Sequence changes in a minibinder for a diphosphokinase

The target is 2-amino-4-hydroxy-6-hydroxymethyldihydropteridine diphosphokinase from Gammaproteobacteria.

Target sequence: MTRAYIGIGSNIDKRFHIIKVLEELAQEFEQLQVSPVYQTAAEGFNGEDFYNLVVGLETALSPFEMYSRLREIEASHLRIRMSQNQFISRTLDLDQLMYADRIIAGQHVVLPSPDIVEYAFVLKPLFDIVPDLIHPGLNKSIAQLWQEFDKTELQLQRVELQAT

Starting binder: MSEEKLKELYKLFLTLLVVFFARFVYRVLKIRAYHRKLEEGGSFRRYFKEELRKFFTNPEVFEEYLRDFVELNLPIILRVVLRYAEE

In silico complex, binder last:
């Protein structure tokens, strides 16, 4: 079993898809650790706000098997949305962030993910659950990375899924 | 299998192809821009835009993305569609 960290994002039916994927991940993987959920200002197409969070989990899957599994989970969530007669859209994004202390610089899998140091909506939830974890490429803790992160235009608001 | 179910399967298949290919391209563009930032120093945003331009202007680049997508994602898409067909 290996400790991995996954970024989760959703911009459509966000509460439903996040709650469902957390249930699925808890059934499939062990010792699921869930960060706070954040609402972010829109980035990109149509200006839809995202909910973002990070999870930690134990997995027997390799990084490449995890890539495939995350794509499969994303596909099943898109199928659910289509059965509700909704049109083409992304409903759930799952991305590997870290896989133990592995450093992979592949064409399709890069670990640790560059997103960790590029986006507050990845770094902040990761900081919330594992501030002392060492980023193997940078040899800094997540807390150090958060301290160094440029917060000048930070637009990150904590939200509660259970408030409905 | 009913005609309605077949139409749903076809729509699901096409939707998964379009959405997943677009997302795959986006992820690979980010990875390529990241590797260039590491190798050359400079702006991730500039490299991302350059890689995006290559994707739209160079058929050989587009064909590489499509080939990789088919290898890595088409089996996953087909498994999901076939699983839905059993329901």
């Amino acid at each position: 079993m290996t400790r991995a960290y996954i970024g989760i994002g959703s911009n459509i039916d966000k509460r439903f898809h996040i709650i469902k994927v957390l249930e699925e991940l808890a059934q499939e993987f062990e010792q699921l650790q869930v960060s706070p959920v954040y609402q972010t200002a829109a980035e990109g197409f149509n200006g839809e706000d995202f909910y973002n969070l990070v999870v930690g989990l134990e997995t027997a899957l390799s990084p490449f098997e995890m890539y495939s599994r995350l794509r499969e989970i994303e596909a099943s969530h898109l199928r659910i949305r289509m059965s509700q007669n909704q049109f083409i859209s992304r409903t759930l994004d799952l991305d590997q962030l870290m896989y133990a202390d592995r450093i992979i610089a592949g064409q399709h899998v890069v670990l640790p993910s560059p997103d960790i140091v590029e986006y507050a909506f990845v770094l902040k939830p990761l900081f919330d659950i594992v501030p002392d974890l060492i980023h193997p490429g940078l040899n800094k803790s997540i807390a150090q990375l958060w301290q160094e992160f440029d917060k000048t235009e930070l637009q990150l608001q904590r939200v509660e899924l259970q408030a409905t | 299998m009913s005609e309605e179910k077949l139409k749903e399967l076809y729509k699901l298949f096409l939707t998964l192809l379009v959405v997943f290919f677009a997302r795959f391209v986006y992820r690979v563009l980010k990875i390529r821009a990241y590797h260039r930032k590491l190798e050359e120093g400079g702006s991730f945003r500039r490299y991302f835009k350059e890689e995006l331009r290559k994707f739209f202007t160079n058929p050989e680049v587009f064909e590489e993305y499509l080939r990789d997508f088919v290898e890595l994602n088409l089996p996953i898409i087909l498994r999901v569609v076939l699983r839905y067909a059993e329901e």

All structures here are computed, and the effect of each replacement is inferred from those predictions rather than measured.

1. What does K54E do, reversing the charge of a residue in the binder's second helix that has no steady contact with the target? It is expected to enhance affinity, and this mutant replaces the starting design as the reference. Glu54 makes no steady contact either, while binder Arg23 stops packing against target Asp93. The contacts do not explain the gain, though lowering the binder's net positive charge may contribute.

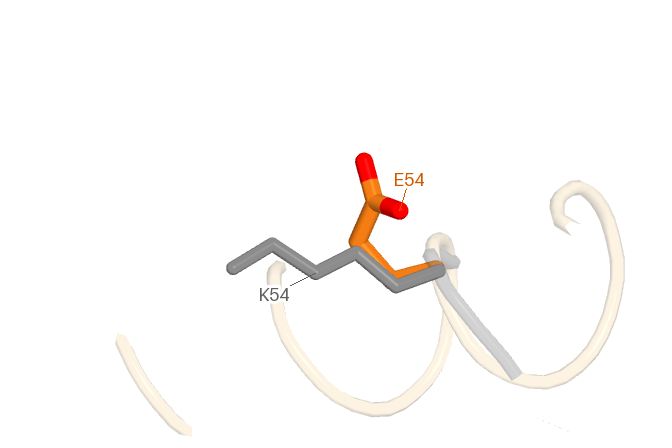
K54E, with no target residue near enough to draw; in the close-ups, old side chains are gray, new ones orange and target residues blue. These views use one predicted model apiece and draw its polar contacts as dashes; a bond that most other predictions lack is treated as absent in the text.

2. Binder Tyr34, in the first helix, rests on target Val110 and Pro114, so what comes of enlarging its ring with Y34W? Predicted affinity is essentially unchanged, and Tyr34 stays. Tryptophan covers the same two residues, and binder Thr15 loses touch with target Ile88. Either aromatic ring seems adequate for this nonpolar patch.

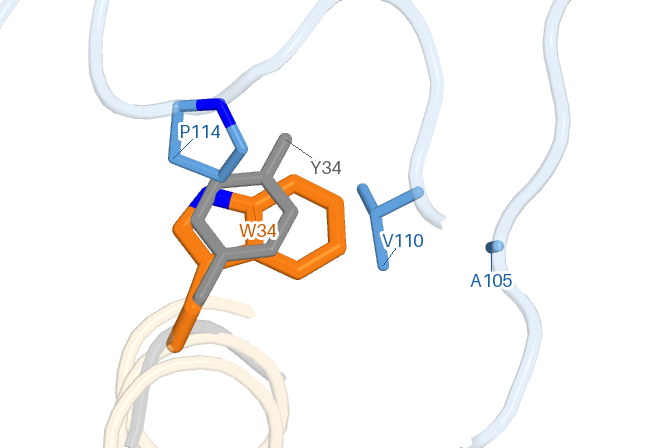
Y34W with target Ala105, Val110 and Pro114.

3. Tyr26, also in the binder's first helix, only grazes target Tyr119; how does Y26R fare? The replacement is computed to be unfavorable. Arg26 forms a salt bridge with target Asp93 but also approaches the positive target Arg90. Binder Lys30 gains contact with target Tyr119, while binder Leu16 and Tyr34 lose target Leu78 and Val110, respectively. The new ion pair apparently cannot make up for the nearby like charge and the missing ring.

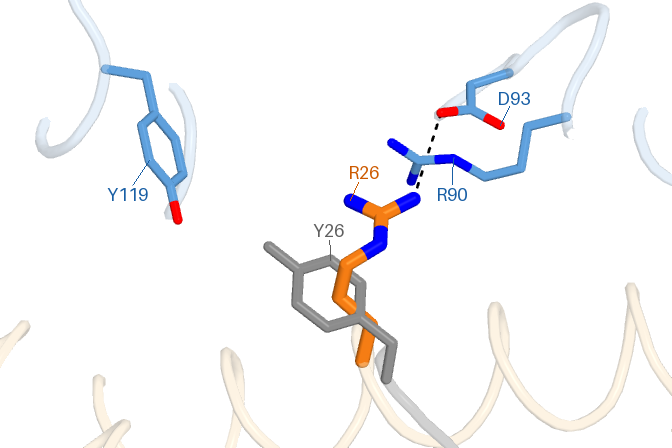
Y26R with target Arg90, Asp93 and Tyr119.

4. What if F20Y adds a hydroxyl to binder Phe20, which lies against Arg71, Glu74 and Ala75 on a target helix? This is expected to reduce affinity sharply. Tyr20 hydrogen-bonds to the backbone of Arg71 and Ala75 and packs against both, but the Glu74 contact goes, as does that between binder Thr15 and target Ile88. The site may be too tight for a longer, rigid side chain, and helical backbone that is already hydrogen-bonded offers a hydroxyl little reward.

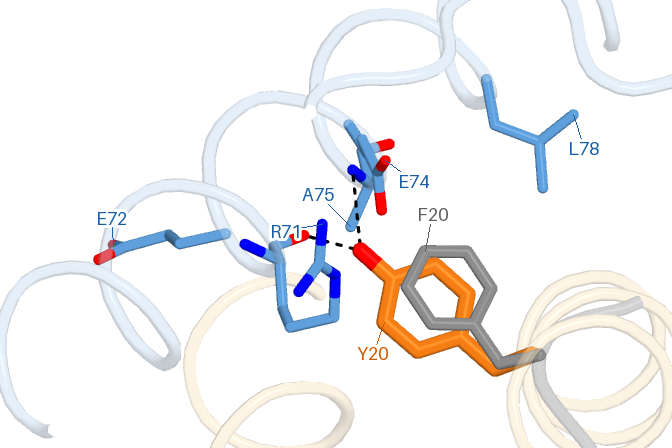
F20Y with target Arg71, Glu72, Glu74, Ala75 and Leu78.

5. How does a neutral amide, Y26Q, serve where binder Tyr26 brushes target Tyr119? The mutant is computed to be strongly unfavorable. It has no reliably predicted placement on the target, so new contacts cannot be read. Since both arginine and glutamine do worse here, the ring may matter beyond its slight target contact, perhaps by supporting the binder's own structure.

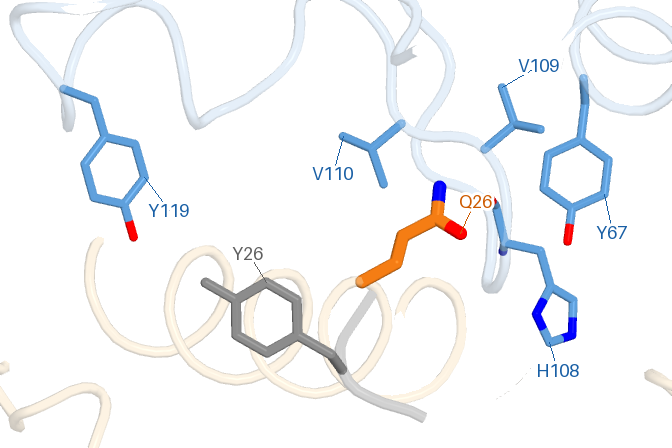
Y26Q overlaid on the reference pose, with target Tyr67, His108, Val109, Val110 and Tyr119.

6. Asn73, in the binder's third helix, hydrogen-bonds to target Tyr67; what follows when N73M makes it nonpolar? The change is computed to be favorable and joins K54E in the reference. Met73 gives up the hydrogen bond and packs against target Arg71, while binder Phe20 shifts its contact from Arg71 to target Leu78. Methionine probably suits the hydrocarbon stretch of the arginine side chain, and it also forms helices more readily than asparagine.

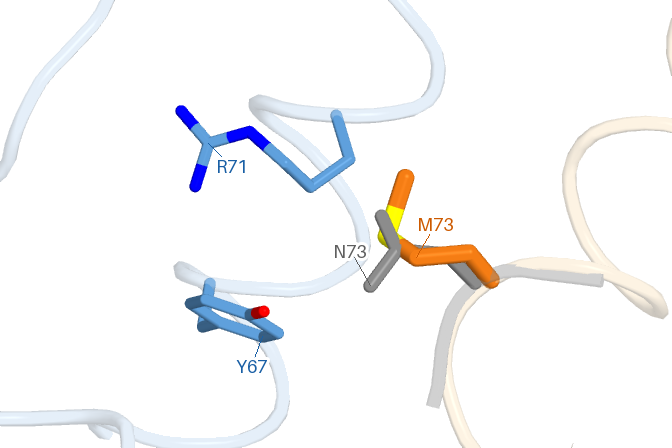
N73M with target Tyr67 and Arg71.

7. With Met73 in place and binder Tyr34 still on target Val110 and Pro114, what does Y34W do now? Again, expected affinity hardly moves, and tyrosine is retained. This time Trp34 holds only Pro114. The larger ring seems to be tolerated in both backgrounds without finding extra surface to use.

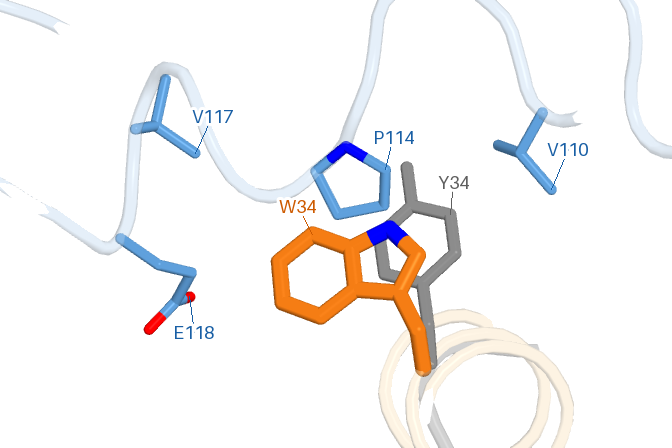
Y34W with target Val110, Pro114, Val117 and Glu118.

8. Binder Ile31, in the first helix, meets the target loop at Gln107, His108 and Val110, so what is the effect of I31Y? It is expected to reduce affinity. Tyr31 keeps His108 and Val110 but trades Gln107 for Pro114. Binder Phe44 picks up target Glu118, yet binder Tyr34 loses Val110, and binder Leu16 and Phe20 both lose target Leu78. The long ring may intrude on Tyr34's space and unsettle packing farther along the helix.

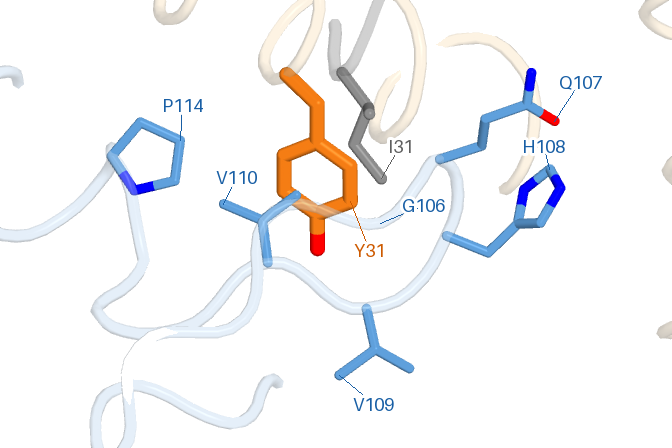
I31Y with the target loop from Gly106 to Val110, and Pro114.

9. What happens when R79Y puts a ring in place of binder Arg79, a third-helix residue salt-bridged to target Glu72? A large loss of affinity is predicted. The modelled complex is too uncertain to assign contacts to Tyr79. Tyrosine cannot supply a positive charge, so losing the partner for Glu72 is a plausible cause.

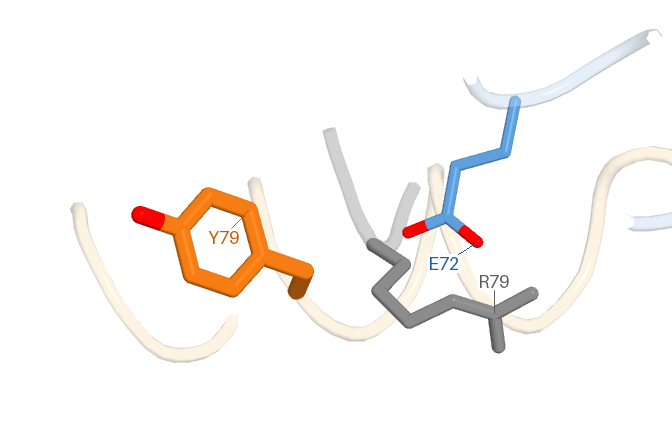
R79Y superimposed on the reference pose, with target Glu72.

10. One helical turn away, binder Ile76 sits against target Ser68, Arg71 and Glu72; how does an acid, I76D, do there? It is computed to be highly unfavorable. Of those three partners, Asp76 keeps only Glu72, bringing two negative charges together. Repulsion and the loss of nonpolar packing probably both count against it.

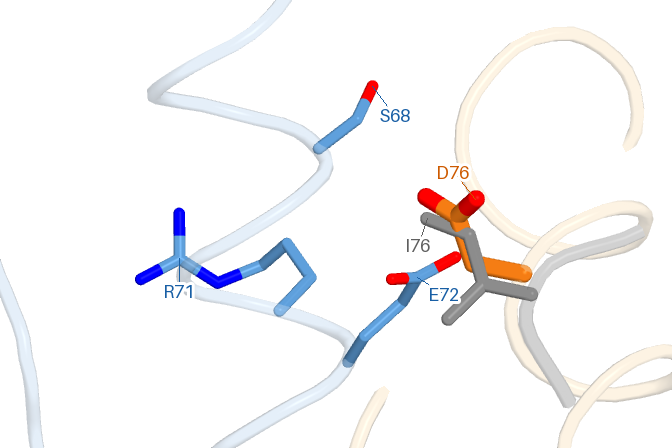
I76D with target Ser68, Arg71 and Glu72.

11. Near the start of the binder's first helix, Lys11 leans on target Met82, so what does K11W bring? This replacement is expected to reduce affinity greatly. No trustworthy binding pose emerges, leaving the cause uncertain. A bulky, rigid indole may not fit where a flexible chain does.

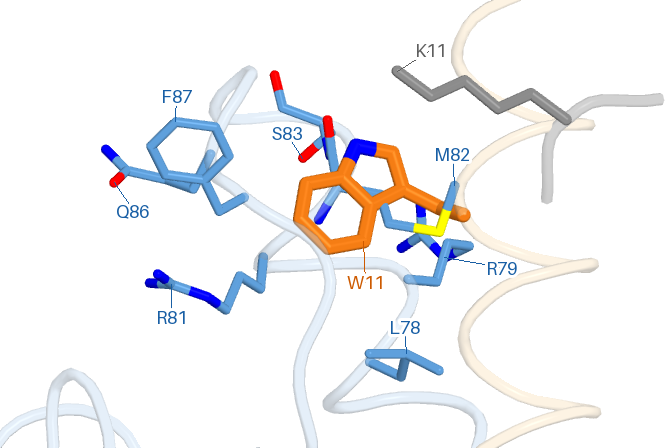
K11W placed on the reference pose, with nearby target residues including Leu78, Arg79, Met82 and Phe87.

12. Next door, binder Leu12 touches target Arg79 and Met82; what does L12Y change? The computed effect is about neutral, so leucine remains. Tyr12 keeps both partners, packs on target Ala75 and hydrogen-bonds to its backbone. Elsewhere, binder Phe20 regains target Arg71 and binder Phe44 reaches target Glu118, while binder Val80 takes over from Ile76 on target Glu72. Binder Leu16 and Phe20 both lose target Leu78, so gains and losses may simply cancel.

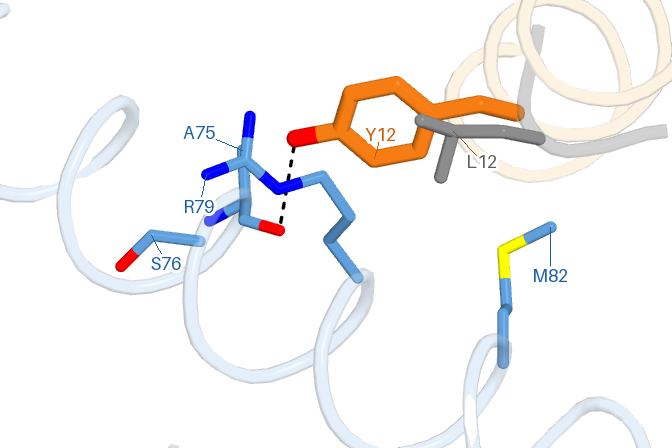
L12Y with target Ala75, Ser76, Arg79 and Met82.

13. Binder Phe20 now contacts target Glu74, Ala75 and Leu78; what results from exchanging its ring for a flexible chain with F20M? The mutant is expected to enhance affinity and becomes the reference. Met20 packs only on Ala75, so added contact does not account for the gain. Taken with the tyrosine result, this suggests a cramped site where a slimmer nonpolar side chain fits more easily.

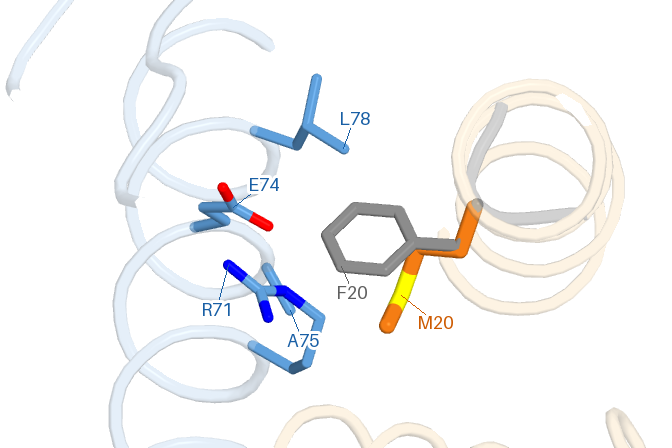
F20M with target Arg71, Glu74, Ala75 and Leu78.

14. What does a charge reversal, K11E, do where binder Lys11 rests on target Met82? It leaves predicted affinity about where it was, and lysine is kept. Glu11 has no steady target contact, and binder Arg23 no longer packs against target Arg90. Neither the Met82 contact nor the positive charge appears essential, which points to bulk as the trouble with tryptophan.

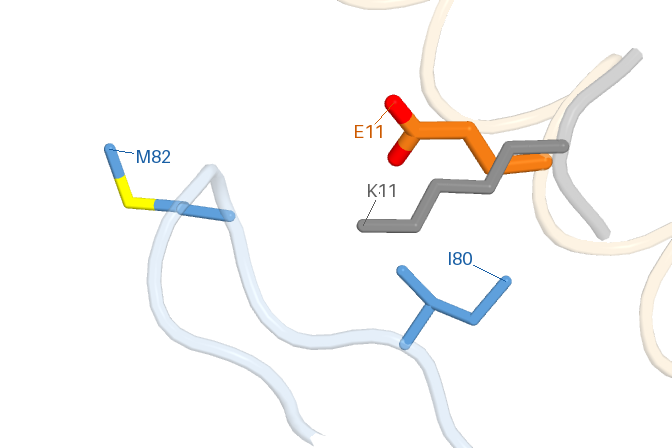
K11E with target Ile80 and Met82.

15. Leu72, in the binder's third helix, lies against target Phe64 and His108, so what comes of trimming it with L72A? The replacement is computed to be unfavorable and is not adopted. Ala72 loses Phe64 and scarcely reaches His108. A methyl group is probably too short to fill the space beside these two rings.

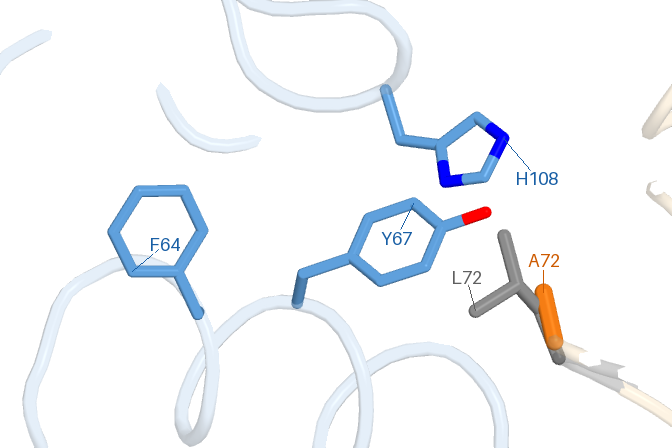
L72A with target Phe64, Tyr67 and His108.

The best design overall carries K54E, N73M and F20M. Its interface is predicted with confidence, and its expected affinity is far above that of the starting binder.

Final binder: MSEEKLKELYKLFLTLLVVMFARFVYRVLKIRAYHRKLEEGGSFRRYFKEELREFFTNPEVFEEYLRDFVELMLPIILRVVLRYAEE

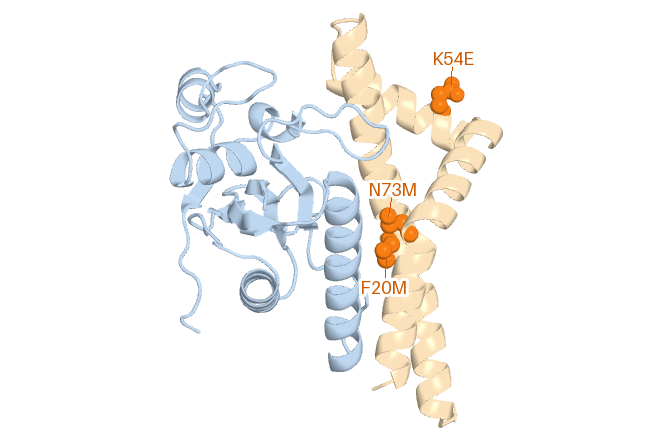
The whole final complex, with the target pale blue, the binder pale orange and side chains that differ from the start as orange spheres.

What does this target want from a binder? The predictions favor nonpolar side chains of moderate size on the first and third helices. These include methionine at 20 against target Ala75, methionine at 73 against target Tyr67 and Arg71, Ile76 on the same target helix, Leu72 beside target Phe64 and His108, and Ile31 on the His108 loop. They also favor keeping Tyr26, a positive residue at binder position 79 for target Glu72, and glutamate over lysine at 54, away from the interface. Position 34 accepts tyrosine or tryptophan, and position 12 leucine or tyrosine.

The modelled interface also relies on residues that no mutant tests. Binder Leu16 and Val19 cover target Leu78, and binder Arg23, Arg27, Lys30, Lys37 and Arg83 pair with acidic target residues.

The predictions argue against tryptophan at 11, tyrosine at 20, 31 or 79, arginine or glutamine at 26, alanine at 72 and an acid at 76. Here a new hydrogen bond or salt bridge does not by itself improve predicted affinity, and a comfortable fit appears to count for more.